# A minibinder at the strand edge of an azoreductase

A lone tryptophan, on a helix beside an exposed β-strand, marked the site addressed by a 65-residue minibinder. The target was FMN-dependent NADH-azoreductase from Pseudomonadota.

Target sequence: MAAPLPPVGSTYAKAVTSRDADSAAFALSETLISEIEATDCLLINTPMHNFTVPAALKLWIDYVLRINRTFRSTPEGKVGLMRDRPSFVIVGSGGVHSGPNARQADFLTPYLRYALGSIGLHDLRFFLLQ

Starting binder: MDREFKLYAKKDGDEYDIYIYENDKEIPNVYVIGFGDDDDEDFDNAVFILAKFYGLDDDKIIIFR

This is the structural model for those sequences.
């Protein structure tokens, strides 16, 4: 089980919108981003909760997607700032979520492709385990 | 000498690291992060997928728990 991340507070939200990279509110965000940058591969284990990512993974995404650190905004959209790397997403068991017998929509896969793609991670490989 | 891969995996409580070596030289370190309810299952799945990706036989996989 991944260690829980603290909720994003108003101080962090203000620092993100002000683009203040030196704020102490960015310390956890910087730690998480730096850990990815120090490696050449990313591997995420996640279940699917209510058709998509669990709250903890969404919070991790909130810390990692940081304007002017992992992406920049342009009139044409977000441009990723991270070097691309092989990224593995292992979607654990929790019922039948995909394949020919799936009864539930999969909003996890397109969300992660878009979110991680926005920071420059395009080489995503999904493994849906039963 | 041909390319020879080894995987070392270490789990210490709810933290775990995975290292890949090619011909005894560490190559791209993998950042592993888990959001599942079972840290042991997350660890085992990560080792399994990475071992398959690198084509590793069991004698090339070394696990410390």
């Amino acid at each position: 089980m991944a260690a829980p991340l603290p909720p994003v507070g108003s101080t962090y939200a203000k620092a993100v919108t002000s683009r203040d990279a030196d704020s102490a509110a960015f310390a956890l965000s910087e730690t998480l981003i730096s850990e990815i940058e120090a490696t050449d591969c990313l591997l995420i284990n996640t279940p699917m909760h209510n058709f998509t990512v669990p709250a903890a993974l969404k919070l991790w995404i909130d810390y990692v997607l940081r304007i002017n650190r992992t992406f920049r905004s342009t009139p044409e959209g977000k441009v990723g700032l991270m070097r691309d790397r092989p990224s593995f997403v292992i979607v654990g068991s929790g019922g039948v979520h995909s394949g020919p017998n799936a009864r539930q929509a999969d909003f996890l896969t397109p969300y992660l492709r878009y979110a991680l793609g926005s920071i420059g991670l395009h080489d995503l490989r999904f493994f849906l385990l039963q | 000498m041909d390319r020879e891969f080894k995987l070392y995996a270490k789990k210490d409580g709810d933290e775990y690291d995975i290292y890949i070596y090619e011909n005894d030289k560490e190559i791209p370190n993998v950042y592993v992060i888990g959001f599942g309810d079972d840290d042991d299952e997350d660890f085992d799945n990560a080792v399994f997928i990475l071992a398959k990706f690198y084509g590793l036989d069991d004698d090339k996989i070394i696990i410390f728990r």

All structures and outcomes here were computed, and only experiments could confirm them.

The binder's third strand paired through backbone hydrogen bonds with target residues Asp40 to Asn45. Binder Ile33 and Phe35 reached the tryptophan, Trp60, while the binder's helix covered target Leu43, Phe88, Ile90 and Phe127. Each trial mutated the parent, meaning the best binder so far, and was compared with it.

## The paired strand and its neighbours

Trial 1 combined Tyr31Leu, Gly34Asn and Ala46Thr, and ranked level with the parent, which was kept. Leu31 preserved the strand's packing but lost tyrosine's hydrogen bond to target Glu35. Asn34 and Thr46 each gained a hydrogen bond to target Asn45, while binder Asp42 lost one. These changes may have offset each other.

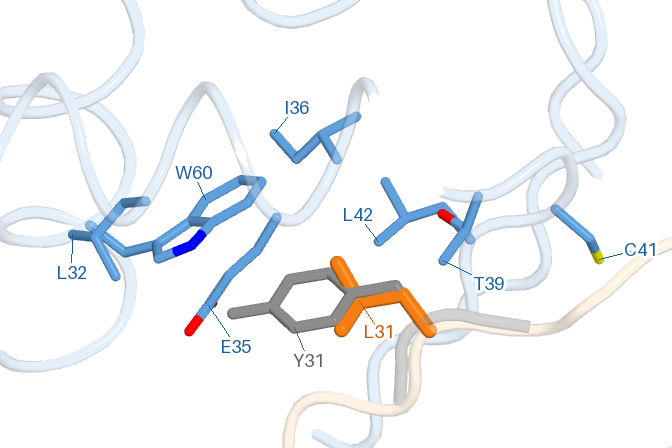
Tyr31Leu, old side chain in gray and new in orange, with target residues including Glu35, Ile36 and Leu42 in blue. These views use one predicted model apiece and draw its polar contacts as dashes; some don't hold up in repeat predictions, and the text doesn't count them.

Trial 2, Phe35Asp, ranked far lower. From the loop after the strand, the phenylalanine had nestled among target Ile44, Thr46, Ala56, Leu57 and Trp60. The variant could not be placed reliably, probably because a short, charged side chain suited this largely nonpolar pocket poorly.

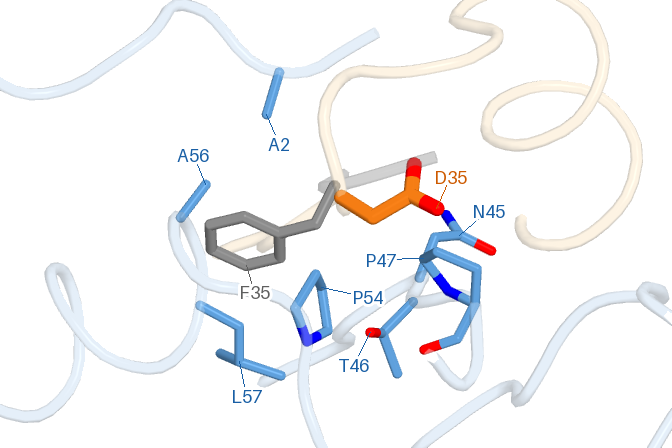
Phe35Asp laid onto the parent's pose, near target Thr46, Ala56 and Leu57.

In trial 3, Gly34Lys, Asp39Lys and Phe53Asp made the modelled interaction much weaker, and no dependable binding arrangement emerged. Binder Gly34 and Asp39 had only grazed the target, whereas Phe53, on the helix, had rested against target Phe88 and Arg125. Losing that ring was a plausible cause, though either lysine could have contributed.

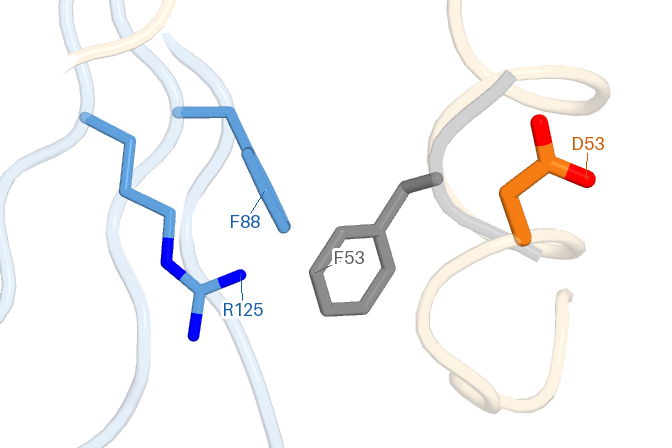
Phe53Asp with target Phe88 and Arg125.

Ile33Val, Glu41Asn and Ile49Leu ranked lower in trial 4. Val33 kept its backbone bonds and its contact with target Trp60 but, one carbon shorter, no longer reached Ile44. On the helix, Leu49 still met target Ile90 and Phe127, and Asn41 made no lasting contact. Binder Pro28 also lost touch with target Asp40. Thinner packing may have explained the drop.

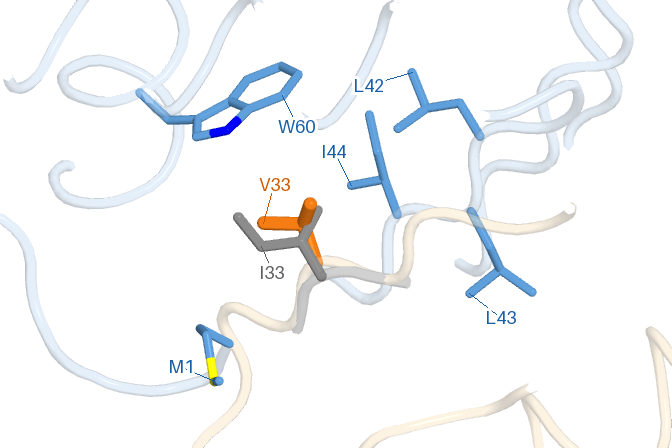
Ile33Val with target Leu43, Ile44 and Trp60.

Trial 5 introduced Pro28Ile, Asn29Lys and Ala46Thr, and ranked far higher, becoming the parent. Ile28 leaned on target Asp40 as proline had, and Lys29 added a hydrogen bond involving backbone to that residue. Thr46 stayed against target Leu43 and bonded to target Asn45, as binder Asp42 lost its own bond there. Replacing proline may have eased strand pairing, and lysine may have suited its acidic neighbour, but no mutation was isolated. Ala46Thr had also appeared in trial 1 without a net gain.

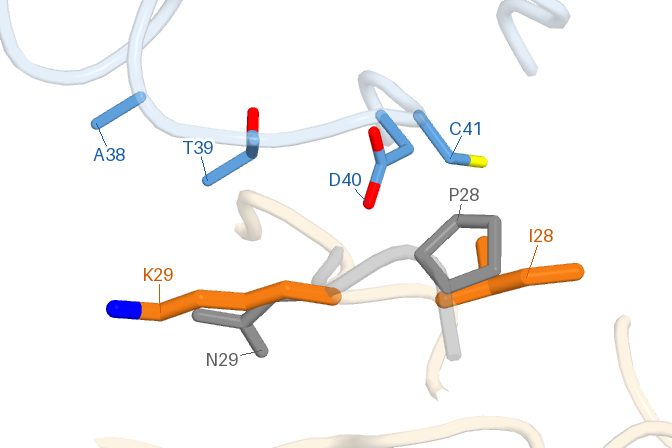
Pro28Ile and Asn29Lys beside target Thr39, Asp40 and Cys41.

With Lys29Ile, Ile33Glu and Asp42Asn, trial 6 fell far below this new parent. Its position on the target was uncertain, so new contacts could not be assigned. One likely problem was placing a carboxylate where binder Ile33 had met the hydrophobic Ile44 and Trp60 of the target.

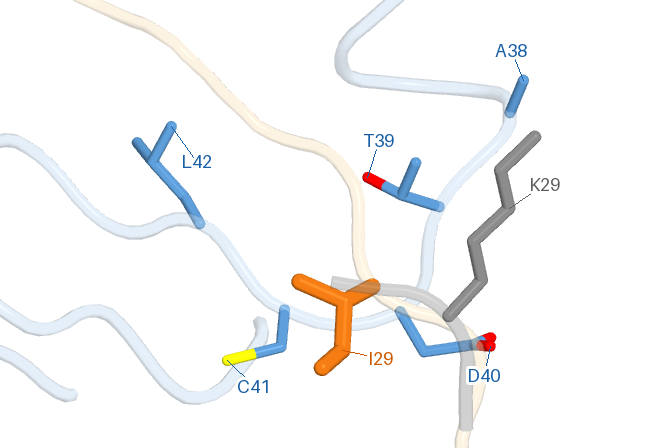
Lys29Ile laid onto the parent's pose, beside target Thr39, Asp40 and Cys41.

## The helix face and the middle of the strand

Thr46Arg, alone in trial 7, greatly weakened the modelled interaction. Arginine touched target Leu43, Asn45 and Ile90 but lacked threonine's hydrogen bond. Nearby, binder Asp42 came away from target Asn45, and the binder's own Asn45 from target Ile90. The long, charged side chain apparently crowded a space suited to small residues.

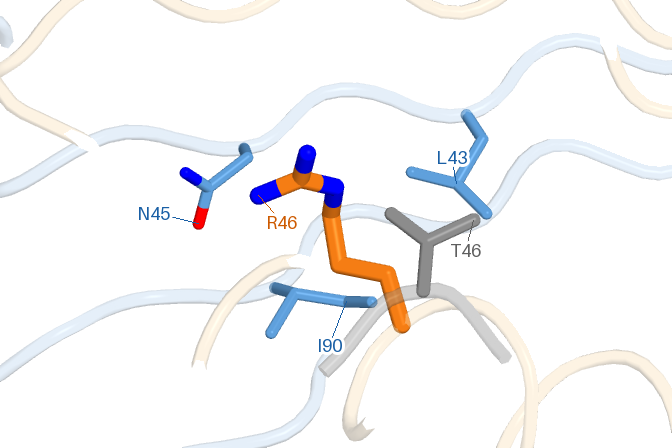
Thr46Arg among target Leu43, Asn45 and Ile90.

Trial 8 combined Val32Ala, Asp42Lys and Phe53Leu, and ranked lower. Ala32 still touched target Leu43, Lys42 gained a backbone hydrogen bond to target Asn45, and Leu53 kept target Phe88 while trading Arg125 for Phe127. Binder Asn45 lost target Ile90, and binder Glu15 approached target Glu35. Smaller hydrophobic side chains and charge repulsion could both have mattered.

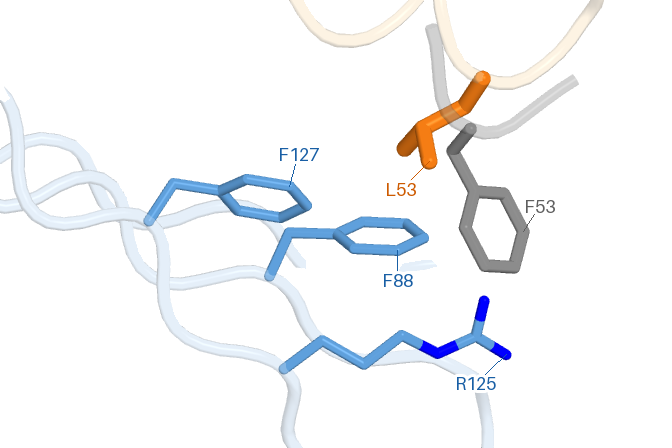
Phe53Leu with target Phe88, Arg125 and Phe127.

Tyr31Pro ranked far lower in trial 9. Proline has no backbone NH to donate, and the backbone bond to target Cys41 disappeared, along with contacts to Glu35 and Ile36. Binder Lys29 also lost its bonds to target Asp40 and Cys41. Despite some new packing nearby, this end of the strand seemed to have come unzipped.

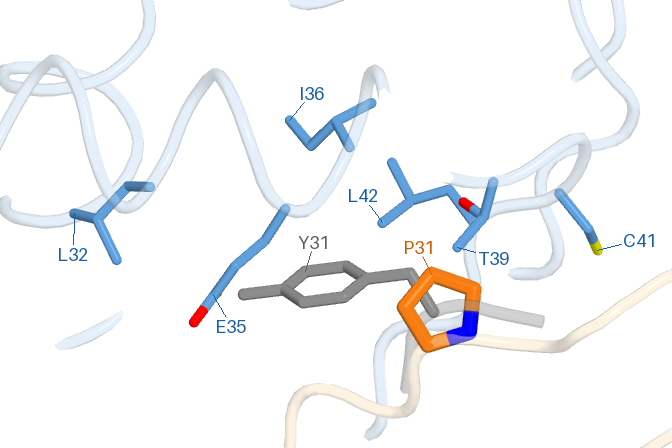
Tyr31Pro with target Glu35, Ile36, Cys41 and Leu42.

In trial 10, Asn45Asp, Ile49Glu and Phe53Trp on the binder's helix left the modelled interaction much weaker. Asp45 lost target Ile90, and Glu49 exchanged target Phe127 for Leu129, while Trp53 added Phe127 to the old ring's contacts. Two acids against a hydrophobic surface were the probable liability, since stripping water from a charge is costly.

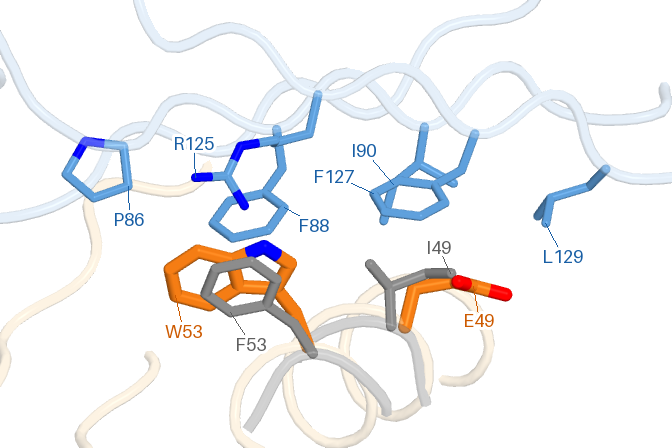
Ile49Glu and Phe53Trp facing target Phe88, Ile90, Phe127 and Leu129.

Tyr31Leu, Asp42Ala and Ile49Val left the ranking essentially unchanged in trial 11 and were not carried forward. Leu31 again kept the packing without the bond to target Glu35. Ala42 still touched target Asn45, and Val49 met target Phe88 as well as Ile90 and Phe127. Binder Ile33 lost target Ile44 and binder Glu15 neared target Glu35, so neither shift, seen earlier in trials 4 and 8, always brought a decline.

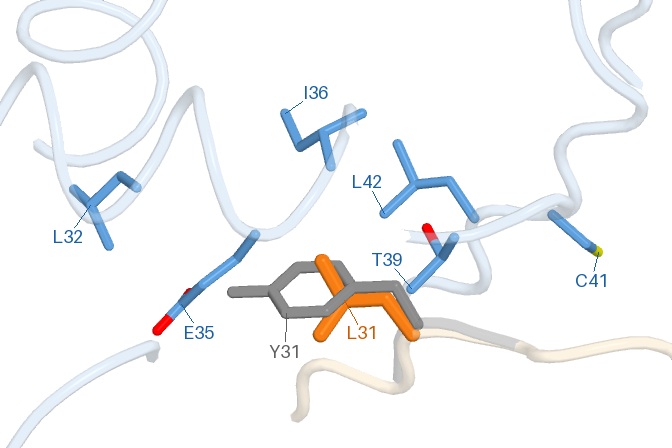
Tyr31Leu with target Glu35, Ile36, Thr39 and Leu42.

## The loop and the hydrophobic surfaces

Trial 12, Gly36Trp, ranked far lower. The loop glycine had only brushed the target, whereas tryptophan hydrogen-bonded to target Asn45 and lay against it, Thr46, Pro47 and Gly92. However, the binder shifted, and its own Asn45 lost target Ile90. The extra contacts seemingly came at the expense of the overall fit.

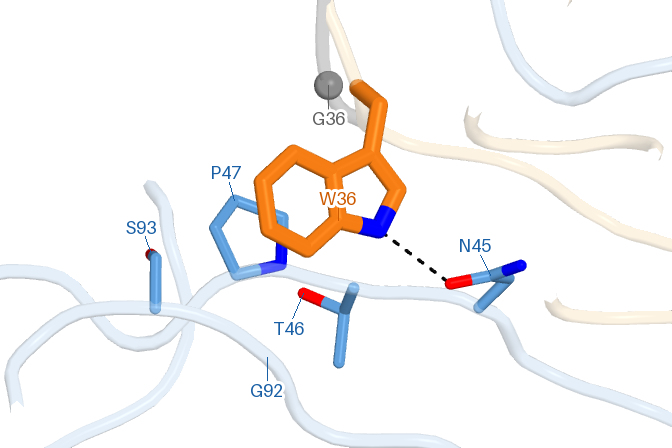
Gly36Trp near target Asn45, Thr46, Pro47 and Gly92, with the parent laid onto the new pose.

Leu50His made the modelled interaction much weaker in trial 13. Leucine had bridged from the helix to target Leu43 and Phe88, but histidine reached only Leu43. Its flat, polar ring was probably a poor match for this oily surface.

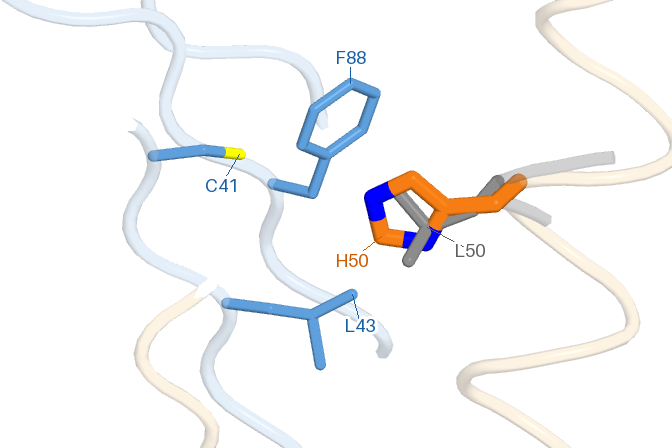
Leu50His with target Cys41, Leu43 and Phe88.

Trial 14, Tyr31Ile, ranked about even with the parent, which stayed. Isoleucine preserved the backbone pairing and the packing against target Glu35, Ile36, Thr39 and Leu42, while binder Ile33 switched from target Ile44 to Leu42. As in the leucine variants, tyrosine's side-chain hydrogen bond appeared dispensable.

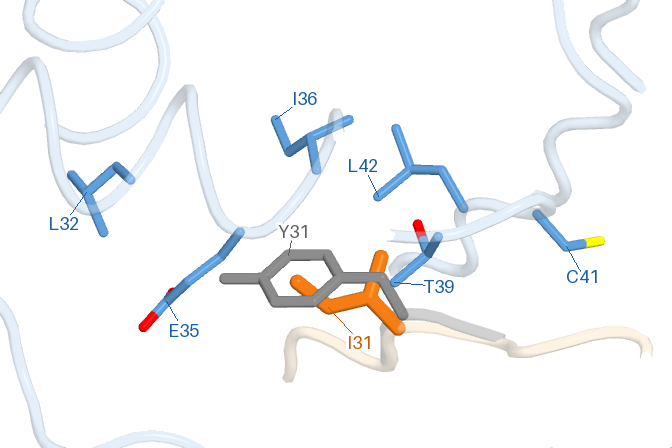
Tyr31Ile with target Glu35, Ile36, Thr39 and Leu42.

Lys29Gln, Phe35Arg and Phe53Leu ranked far lower in trial 15, with no trustworthy placement on the target. Arg35 put a charge on the residue that had filled the pocket beside target Trp60. That echoed trial 2, although the other mutations may have shared responsibility.

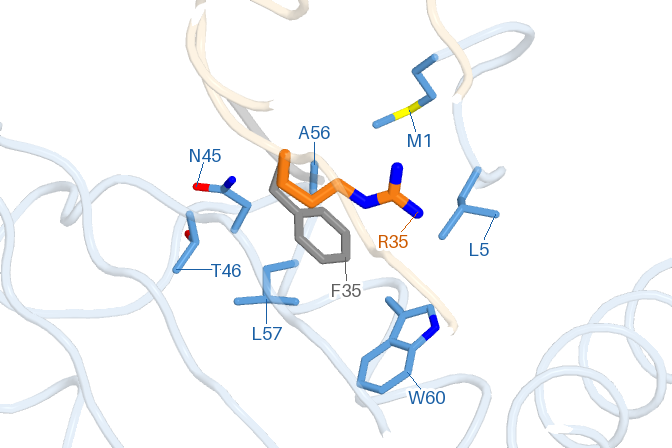
Phe35Arg with target Thr46, Ala56, Leu57 and Trp60.

## Around the target's Asn45

In trial 16, Gly34Ser strengthened the modelled interaction and was carried into the parent. Glycine, at the end of the strand, had hardly met target Asn45, whereas serine hydrogen-bonded to it. The small hydroxyl apparently supplied a polar partner without disturbing its neighbours.

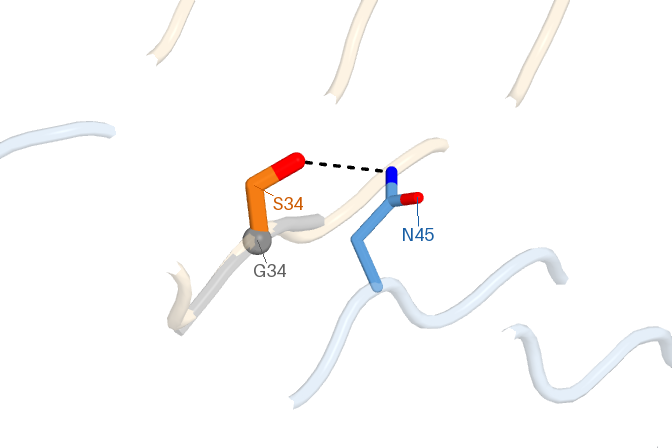
Gly34Ser beside target Asn45.

Trial 17, Ser34Asn, ranked below the serine parent. Asparagine also bonded to target Asn45, but binder Ile33 moved from target Ile44 to Leu42. The same move had been tolerated in trial 14, so the contacts did not fully explain the loss. Serine may simply have fitted more easily.

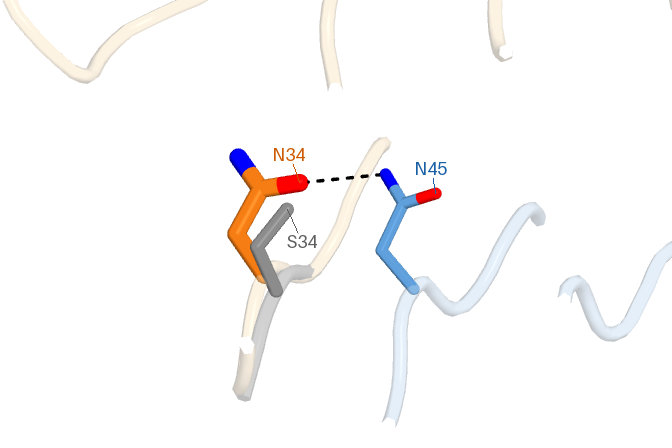
Ser34Asn beside target Asn45.

Tyr19Lys, Gly36Ala and Glu41Arg weakened the modelled interaction in trial 18. Binder positions 19 and 41 had no persistent target contact before or after, and Ala36 skimmed target Asn45 and Pro47 as glycine had. The contacts offered no explanation, though an effect on the binder's own fold was possible.

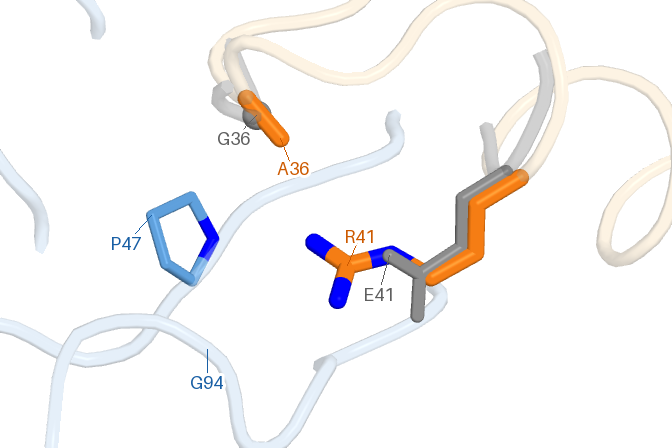
Gly36Ala and Glu41Arg with target Pro47 and Gly94.

## The whole interface

The best design came from trial 16. It carried Pro28Ile, Asn29Lys, Gly34Ser and Ala46Thr, ranked far above the start, and had a confidently predicted interface.

Final binder: MDREFKLYAKKDGDEYDIYIYENDKEIIKVYVISFGDDDDEDFDNTVFILAKFYGLDDDKIIIFR

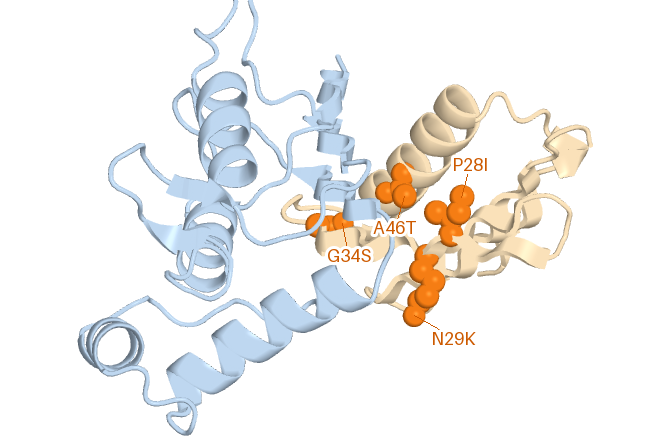
The final complex, with the target pale blue, the binder pale orange and the side chains changed from the start as orange spheres.

The predictions favored an unbroken binder strand pairing with target Asp40 to Asn45, with Ile28 and Lys29 supported only as a set with Thr46. Position 31 accepted tyrosine, leucine or isoleucine, but not proline. The pocket beside target Trp60 was best served by the binder's hydrophobic Ile33 and Phe35. On the helix, the predictions favored an aliphatic residue at 49, leucine at 50 and phenylalanine at 53, covering the patch around target Phe88 and Ile90. Target Asn45 was best matched by the small hydroxyl side chains of binder Ser34 and Thr46.

The predictions argued against charges at binder positions 33, 35, 49 and 53, although only position 35 was tested alone. They also disfavored histidine at 50 and bulky residues at 36 or 46, even when the larger side chain touched more of the target.